Scientist: The target is a type II toxin-antitoxin system RelE/ParE family toxin from Flexithrix dorotheae: MELYQVIFSHKAFEDVQEAVEWYEEQKQGLGIEFTLKLEEAKVLLESNPELYRKVEAEIRKMSLKKFPYALFYEIDEPAREVGIIAVLHHKRGPEVFKKRLKLE

The starting nanobody, numbered sequentially, is: EVQLVESGGGLVQAGGSLRLSCAASGSFDGVLLMRWYRQAPGKQRELVASITGGGRTRYVDSVKGRFTISRDNAENTLYLQMNSLKPEDTAVYYCWDLRLDNDIYEYWGQGTQVTVSS

Folding the sequences together gives this model.
């Protein structure tokens, strides 16, 4: 069984930094808990990225456990890669990741 | 792989100051959170101070006003300035780094001894 390589875009990485900073401001250690849930999600995407439904064109959405955030990603089957394009609080509208797609 | 190396520990009299350094073998661009921990003989390792990727700092109550965590992204070095040292600050101090580089990685330094004599 060959795993997919999960890759965070620069903007998705910035999303993670912002989330960790915000949760650490709320309570020491919450940012670390966020990264643990993010890692759990990443592991699932490495093996079964097709499990989650498309929400816009080829973009799929996976909600994190415990935190009101979701990973938005696309699959590159020829490359066996999963590109994380955004990691957003569920109250952020889909317009954020749509702008990222159009600019790319 | 990132390596963290602490330095600046030593023996100091109560009321004195020390500055600990933690040199990283890699850039801080991927850093999510950095911390200093310490472990006194016979005790559990405890948090001392934290700094986020955005530069926000937090301290445990026992060191507030005496210790300052900072970092220099150009030199890939984390610092802990320790002033007004007390014998209770005697411990091995550890640097810790949490970062995202395709995976979430946690790195520890090997520690530097701080001994505060009365």

How does it sit?

Colleague: Mostly against the target's helices. CDR1 covers target Val16, Val20 and Ile32, CDR2 faces Glu21, Glu24, Glu25 and Gln28, and CDR3 reaches Phe8, Phe13, Thr35 and Lys42. All structures and binding changes here are computed, not measured. We compare each variant with the best so far, the template.

Scientist: True or false: Arg58Met, in CDR2, is predicted to bind less tightly than the start.

Colleague: False; the prediction is tighter binding, so it becomes the template. Arginine hydrogen-bonds to the backbone of target Glu24 and Glu25, whereas methionine rests against Glu24 and Gln28. Binder Gly54 also loses its bond to target Glu21. Nonpolar packing may suit this spot better.

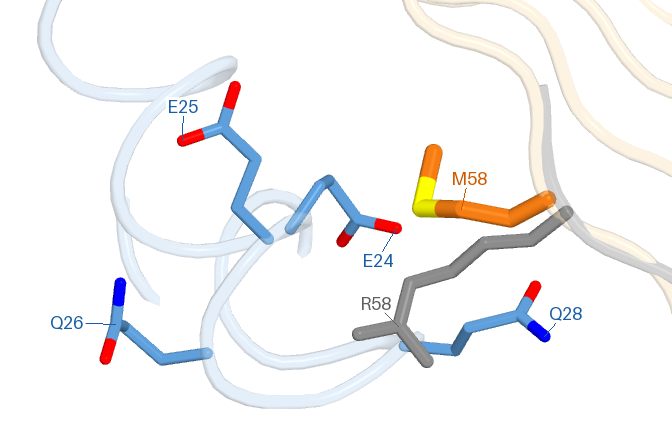
Arg58Met near target Glu24, Glu25 and Gln28, with the old side chain gray, the new orange and target residues blue. Throughout, dashed lines are the polar contacts of just the one model drawn; some don't hold up in repeat predictions, and the text doesn't count them.

Scientist: Does Gly54Ser, also in CDR2, retain less predicted affinity?

Colleague: No, about the same, so the template stays. Glycine only grazes target Glu21. Serine hydrogen-bonds to it, but binder Arg56 loses packing against target Glu25, perhaps offsetting that.

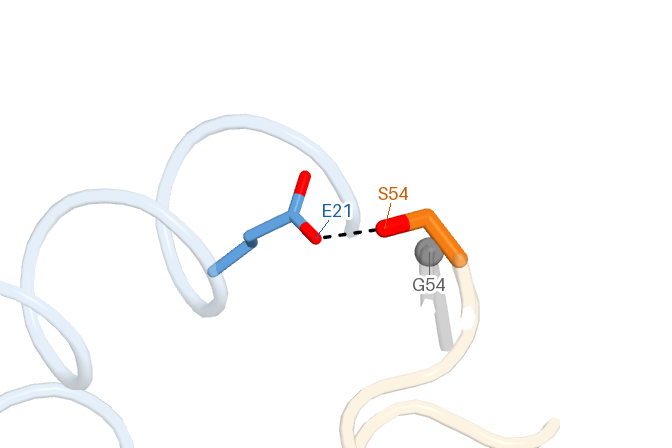
Gly54Ser beside target Glu21.

Scientist: Consider Asp103Ser in CDR3. Does it raise, lower or preserve predicted binding?

Colleague: Raises it, and we keep the swap. Aspartate forms a salt bridge with target Lys42 but lies near the like-charged Glu39 and Glu46. Serine hydrogen-bonds to Lys42, and being small and neutral probably helps it fit among those acids.

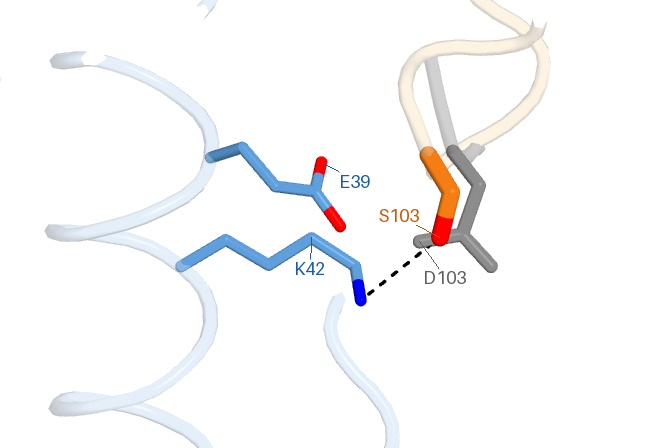
Asp103Ser with target Glu39 and Lys42.

Scientist: Is weaker binding expected from Leu33Pro in CDR1?

Colleague: Yes, far weaker binding is predicted. Leucine nestles against target Glu24 and Ile32, and with proline the binder cannot be placed reliably. Proline probably lacks the reach and may distort the backbone.

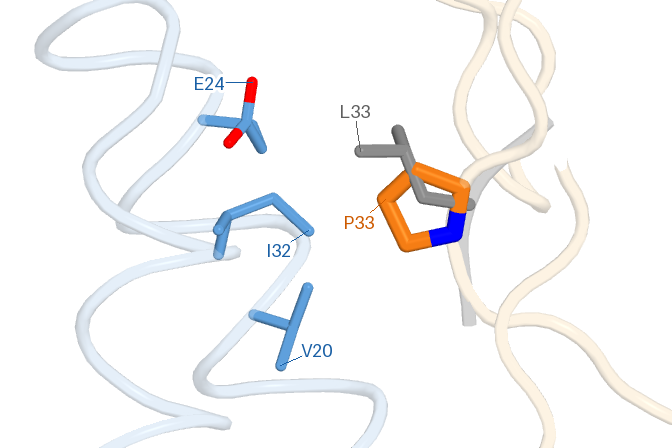
Leu33Pro with target Val20, Glu24 and Ile32.

Scientist: True or false: Gly54Tyr is modelled to bind less tightly.

Colleague: False; modelled binding is roughly equal, and glycine stays. The ring lies along target Gln17, Glu18 and Glu21, well beyond glycine's light touch, while binder Arg56 loses packing against Glu21. As with serine, added contact brings no net gain.

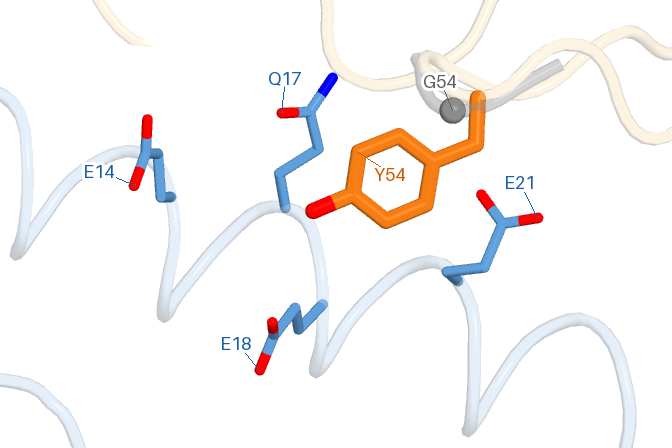
Gly54Tyr with target Gln17, Glu18 and Glu21.

Scientist: Does Ser103Asn retain less computed affinity?

Colleague: Yes, it retains less. Both side chains hydrogen-bond to target Lys42, and binder Val31 even regains a backbone bond to target Gln17, so the contacts don't explain it. Neutrality alone seems insufficient; serine's smaller size may matter.

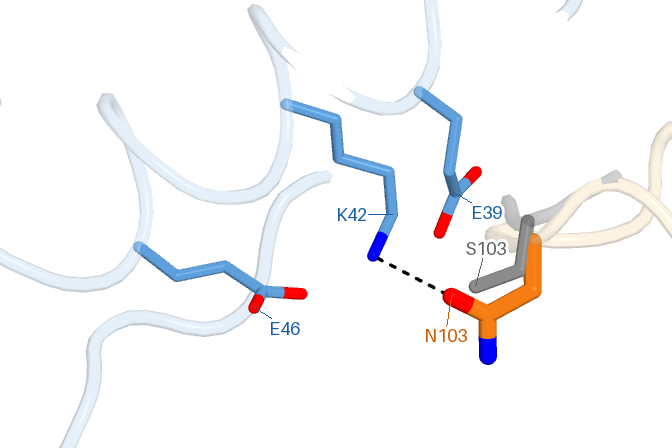
Ser103Asn with target Glu39, Lys42 and Glu46.

Scientist: Consider Leu100Val in CDR3. What happens to predicted binding?

Colleague: It falls sharply. Leucine fits against target Phe8, Phe13 and Val16, while valine yields no dependable arrangement. Although hydrophobic too, it may be the wrong shape to fill that patch.

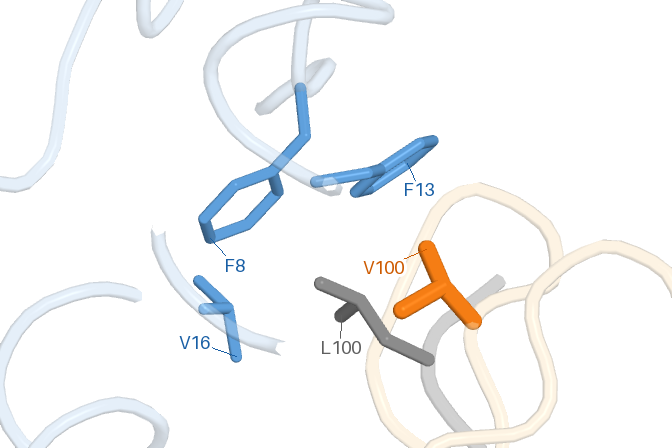
Leu100Val with target Phe8, Phe13 and Val16.

Scientist: Is weaker binding expected from Leu33Lys together with Ile104Arg in CDR3?

Colleague: Yes, predicted binding is much weaker, and the pose becomes uncertain. In the template, Leu33 meets target Glu24 and Ile32, and Ile104 lies against Thr35 and Glu39. Charges may disrupt that packing despite the nearby acids, but we can't blame either swap individually.

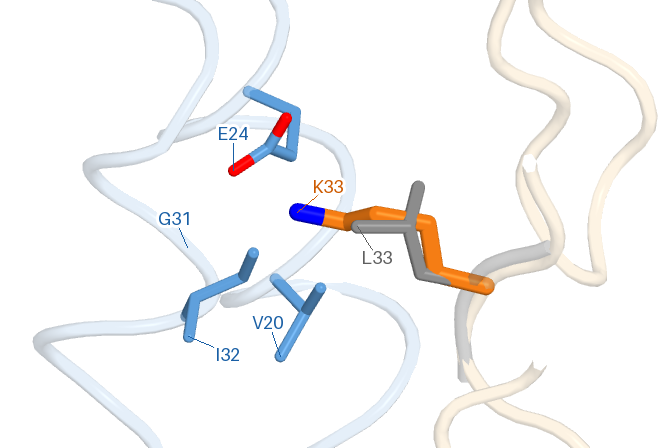
Leu33Lys, with the variant laid onto the earlier design's pose, near target Val20, Glu24 and Ile32.

Scientist: True or false: Ile104Asp alone is predicted to bind less tightly.

Colleague: True, it is predicted to bind far less tightly. Isoleucine's packing and its backbone bond to target Glu39 disappear, and aspartate finds no lasting partner. The interface shifts, bringing binder Tyr105 onto target Leu36 and Glu39 and breaking Ser103's bond to Lys42. Losing hydrophobic bulk probably hurts, and Glu39 may repel the acid.

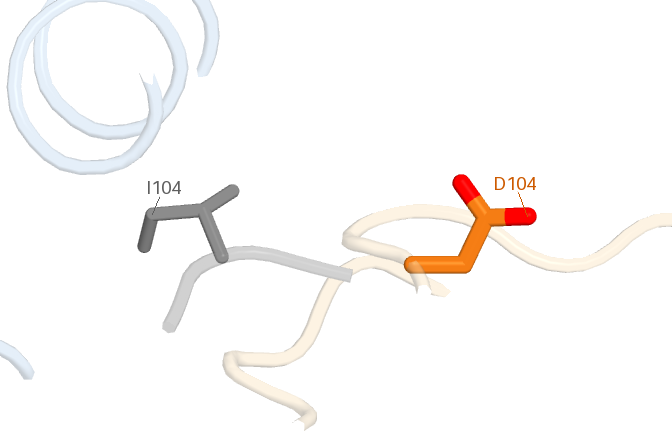
Ile104Asp, with the old binder laid onto the new pose and no target residue close enough to draw.

Scientist: Does Leu100Tyr retain less predicted affinity?

Colleague: Yes, much less. Tyrosine still touches target Phe8 and Phe13 and hydrogen-bonds to Phe8's backbone, but loses leucine's contact with Val16. Binder Leu32 also leaves target Val20. Together with valine, this suggests a patch that needs leucine's particular shape.

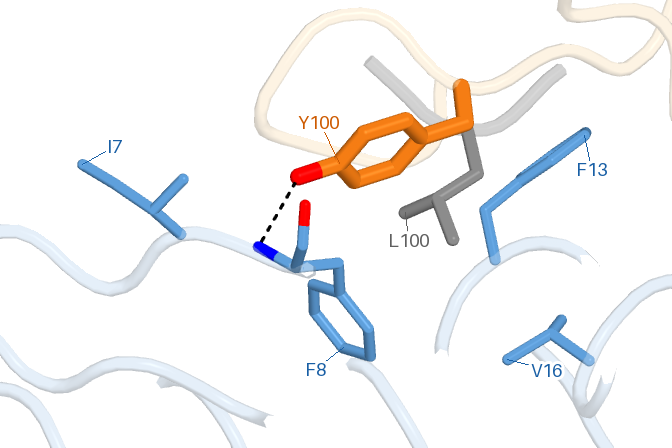
Leu100Tyr with target Phe8, Phe13 and Val16.

Scientist: Consider Trp96Leu in CDR3. Does computed binding rise, fall or hold?

Colleague: It falls steeply. Tryptophan leans on target Ile32, whereas leucine makes no consistent contact with the target. The large ring is probably needed to span the gap.

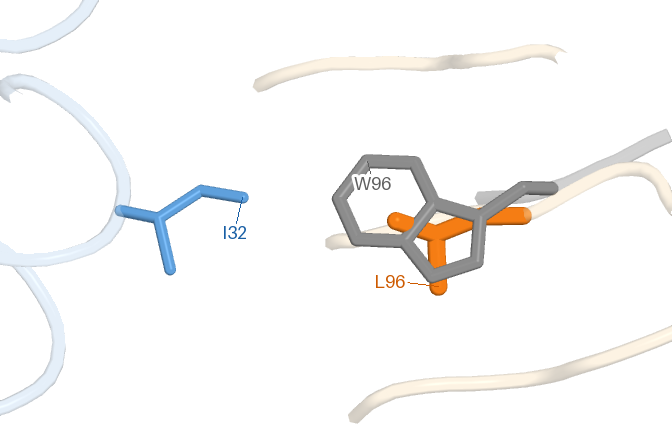
Trp96Leu beside target Ile32.

Scientist: Is weaker binding expected from Gly30Asn in CDR1 plus Arg56Lys in CDR2?

Colleague: No, better binding is predicted, and both enter the template. Binder residue 30 just brushes target Phe13 either way. Lysine keeps arginine's packing against target Glu21 and Glu25 and the salt bridge to Glu25, but loses the one to Glu21. That doesn't explain the gain, and neither swap can be credited alone.

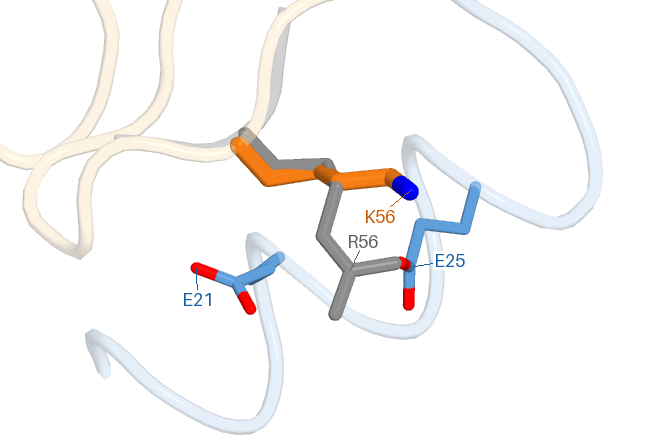
Arg56Lys with target Glu21 and Glu25.

Scientist: True or false: Tyr59Leu, in CDR2, is expected to bind less tightly.

Colleague: False; expected binding is about equal, so tyrosine stays. It only skims target Gln28, and leucine has no regular contact, suggesting a peripheral position.

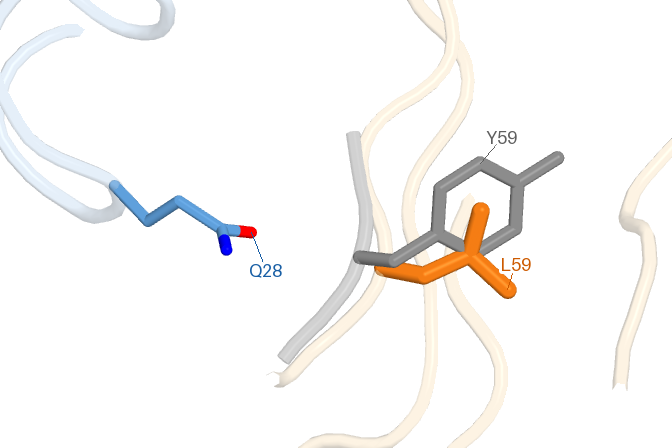
Tyr59Leu near target Gln28.

Scientist: Does Leu33His retain less modelled affinity?

Colleague: Yes, far less. Histidine keeps leucine's contact with target Glu24 but loses Ile32. Binder Leu32 also parts from target Val20, and Ser50 from Gln28. A polar ring seems a poor match for this hydrophobic spot.

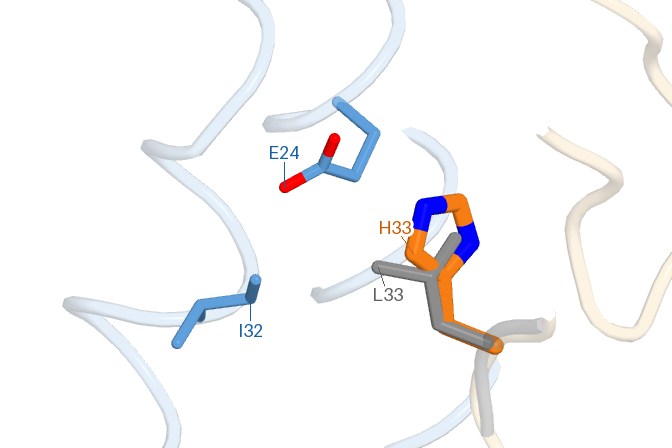
Leu33His with target Glu24 and Ile32.

Scientist: Consider Leu33Trp. Does it raise, lower or preserve predicted binding?

Colleague: Lowers it greatly, leaving no trustworthy pose. Tryptophan is hydrophobic but probably too bulky for leucine's place between target Glu24 and Ile32. Across these swaps, shape appears to matter along with polarity.

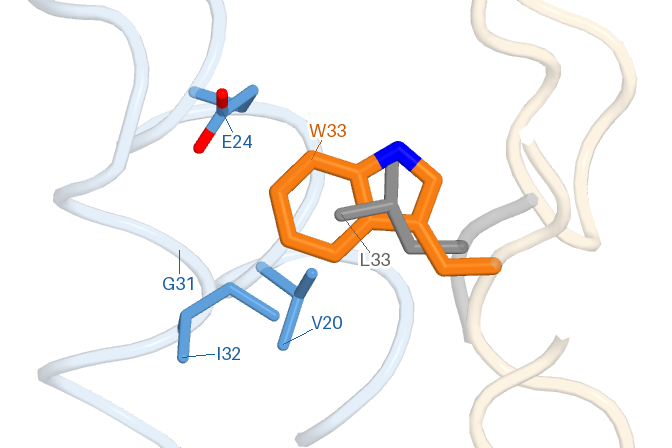
Leu33Trp with target Val20, Glu24 and Ile32.

Scientist: Is weaker binding expected from Ser50Tyr in CDR2 with Asn102Phe in CDR3?

Colleague: Yes, far weaker binding is predicted. Tyrosine trades serine's hydrogen bond to target Gln28 for bonds to Glu24 and packing against both. Phenylalanine keeps asparagine's contact with target Ile7 but loses its bond to Phe8's backbone. Binder Leu32 and Met58 lose packing too. The rings may crowd the interface, though their effects can't be separated.

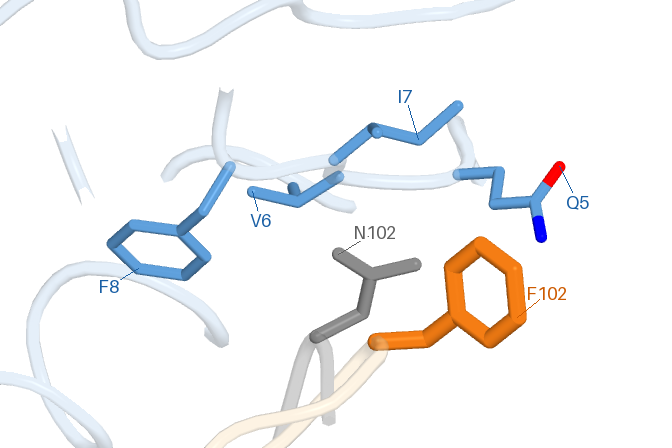
Asn102Phe with target Val6, Ile7 and Phe8.

Scientist: Which design comes out best?

Colleague: The one carrying Gly30Asn, Arg56Lys, Arg58Met and Asp103Ser. It has a confidently modelled interface and is predicted to bind far better than the start: EVQLVESGGGLVQAGGSLRLSCAASGSFDNVLLMRWYRQAPGKQRELVASITGGGKTMYVDSVKGRFTISRDNAENTLYLQMNSLKPEDTAVYYCWDLRLDNSIYEYWGQGTQVTVSS

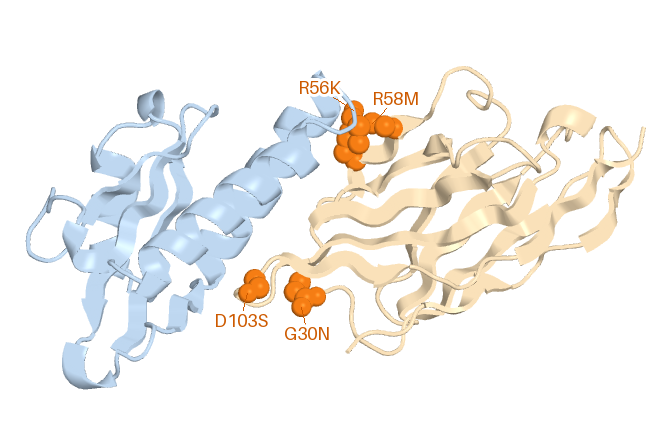
The final complex, with the target pale blue, the binder pale orange and side chains that differ from the start as orange spheres.

Scientist: So what does this target want from a binder?

Colleague: The predictions favor well-fitted hydrophobic side chains: binder Leu33 and Trp96 against target Ile32, Leu100 against Phe8, Phe13 and Val16, and Ile104 against Thr35 and Glu39. Around these, they favor methionine at binder position 58 and a small, neutral serine at 103, facing target Lys42. The best design also has Lys56 paired with target Glu25, and Ser50 and Asn102 bonding to Gln28 and Phe8's backbone, though none of these is tested alone. Binder positions 54 and 59 appear tolerant. The predictions argue against resizing the hydrophobic anchors, making them polar or charged, putting rings at both 50 and 102, or assuming an extra hydrogen bond means a better design.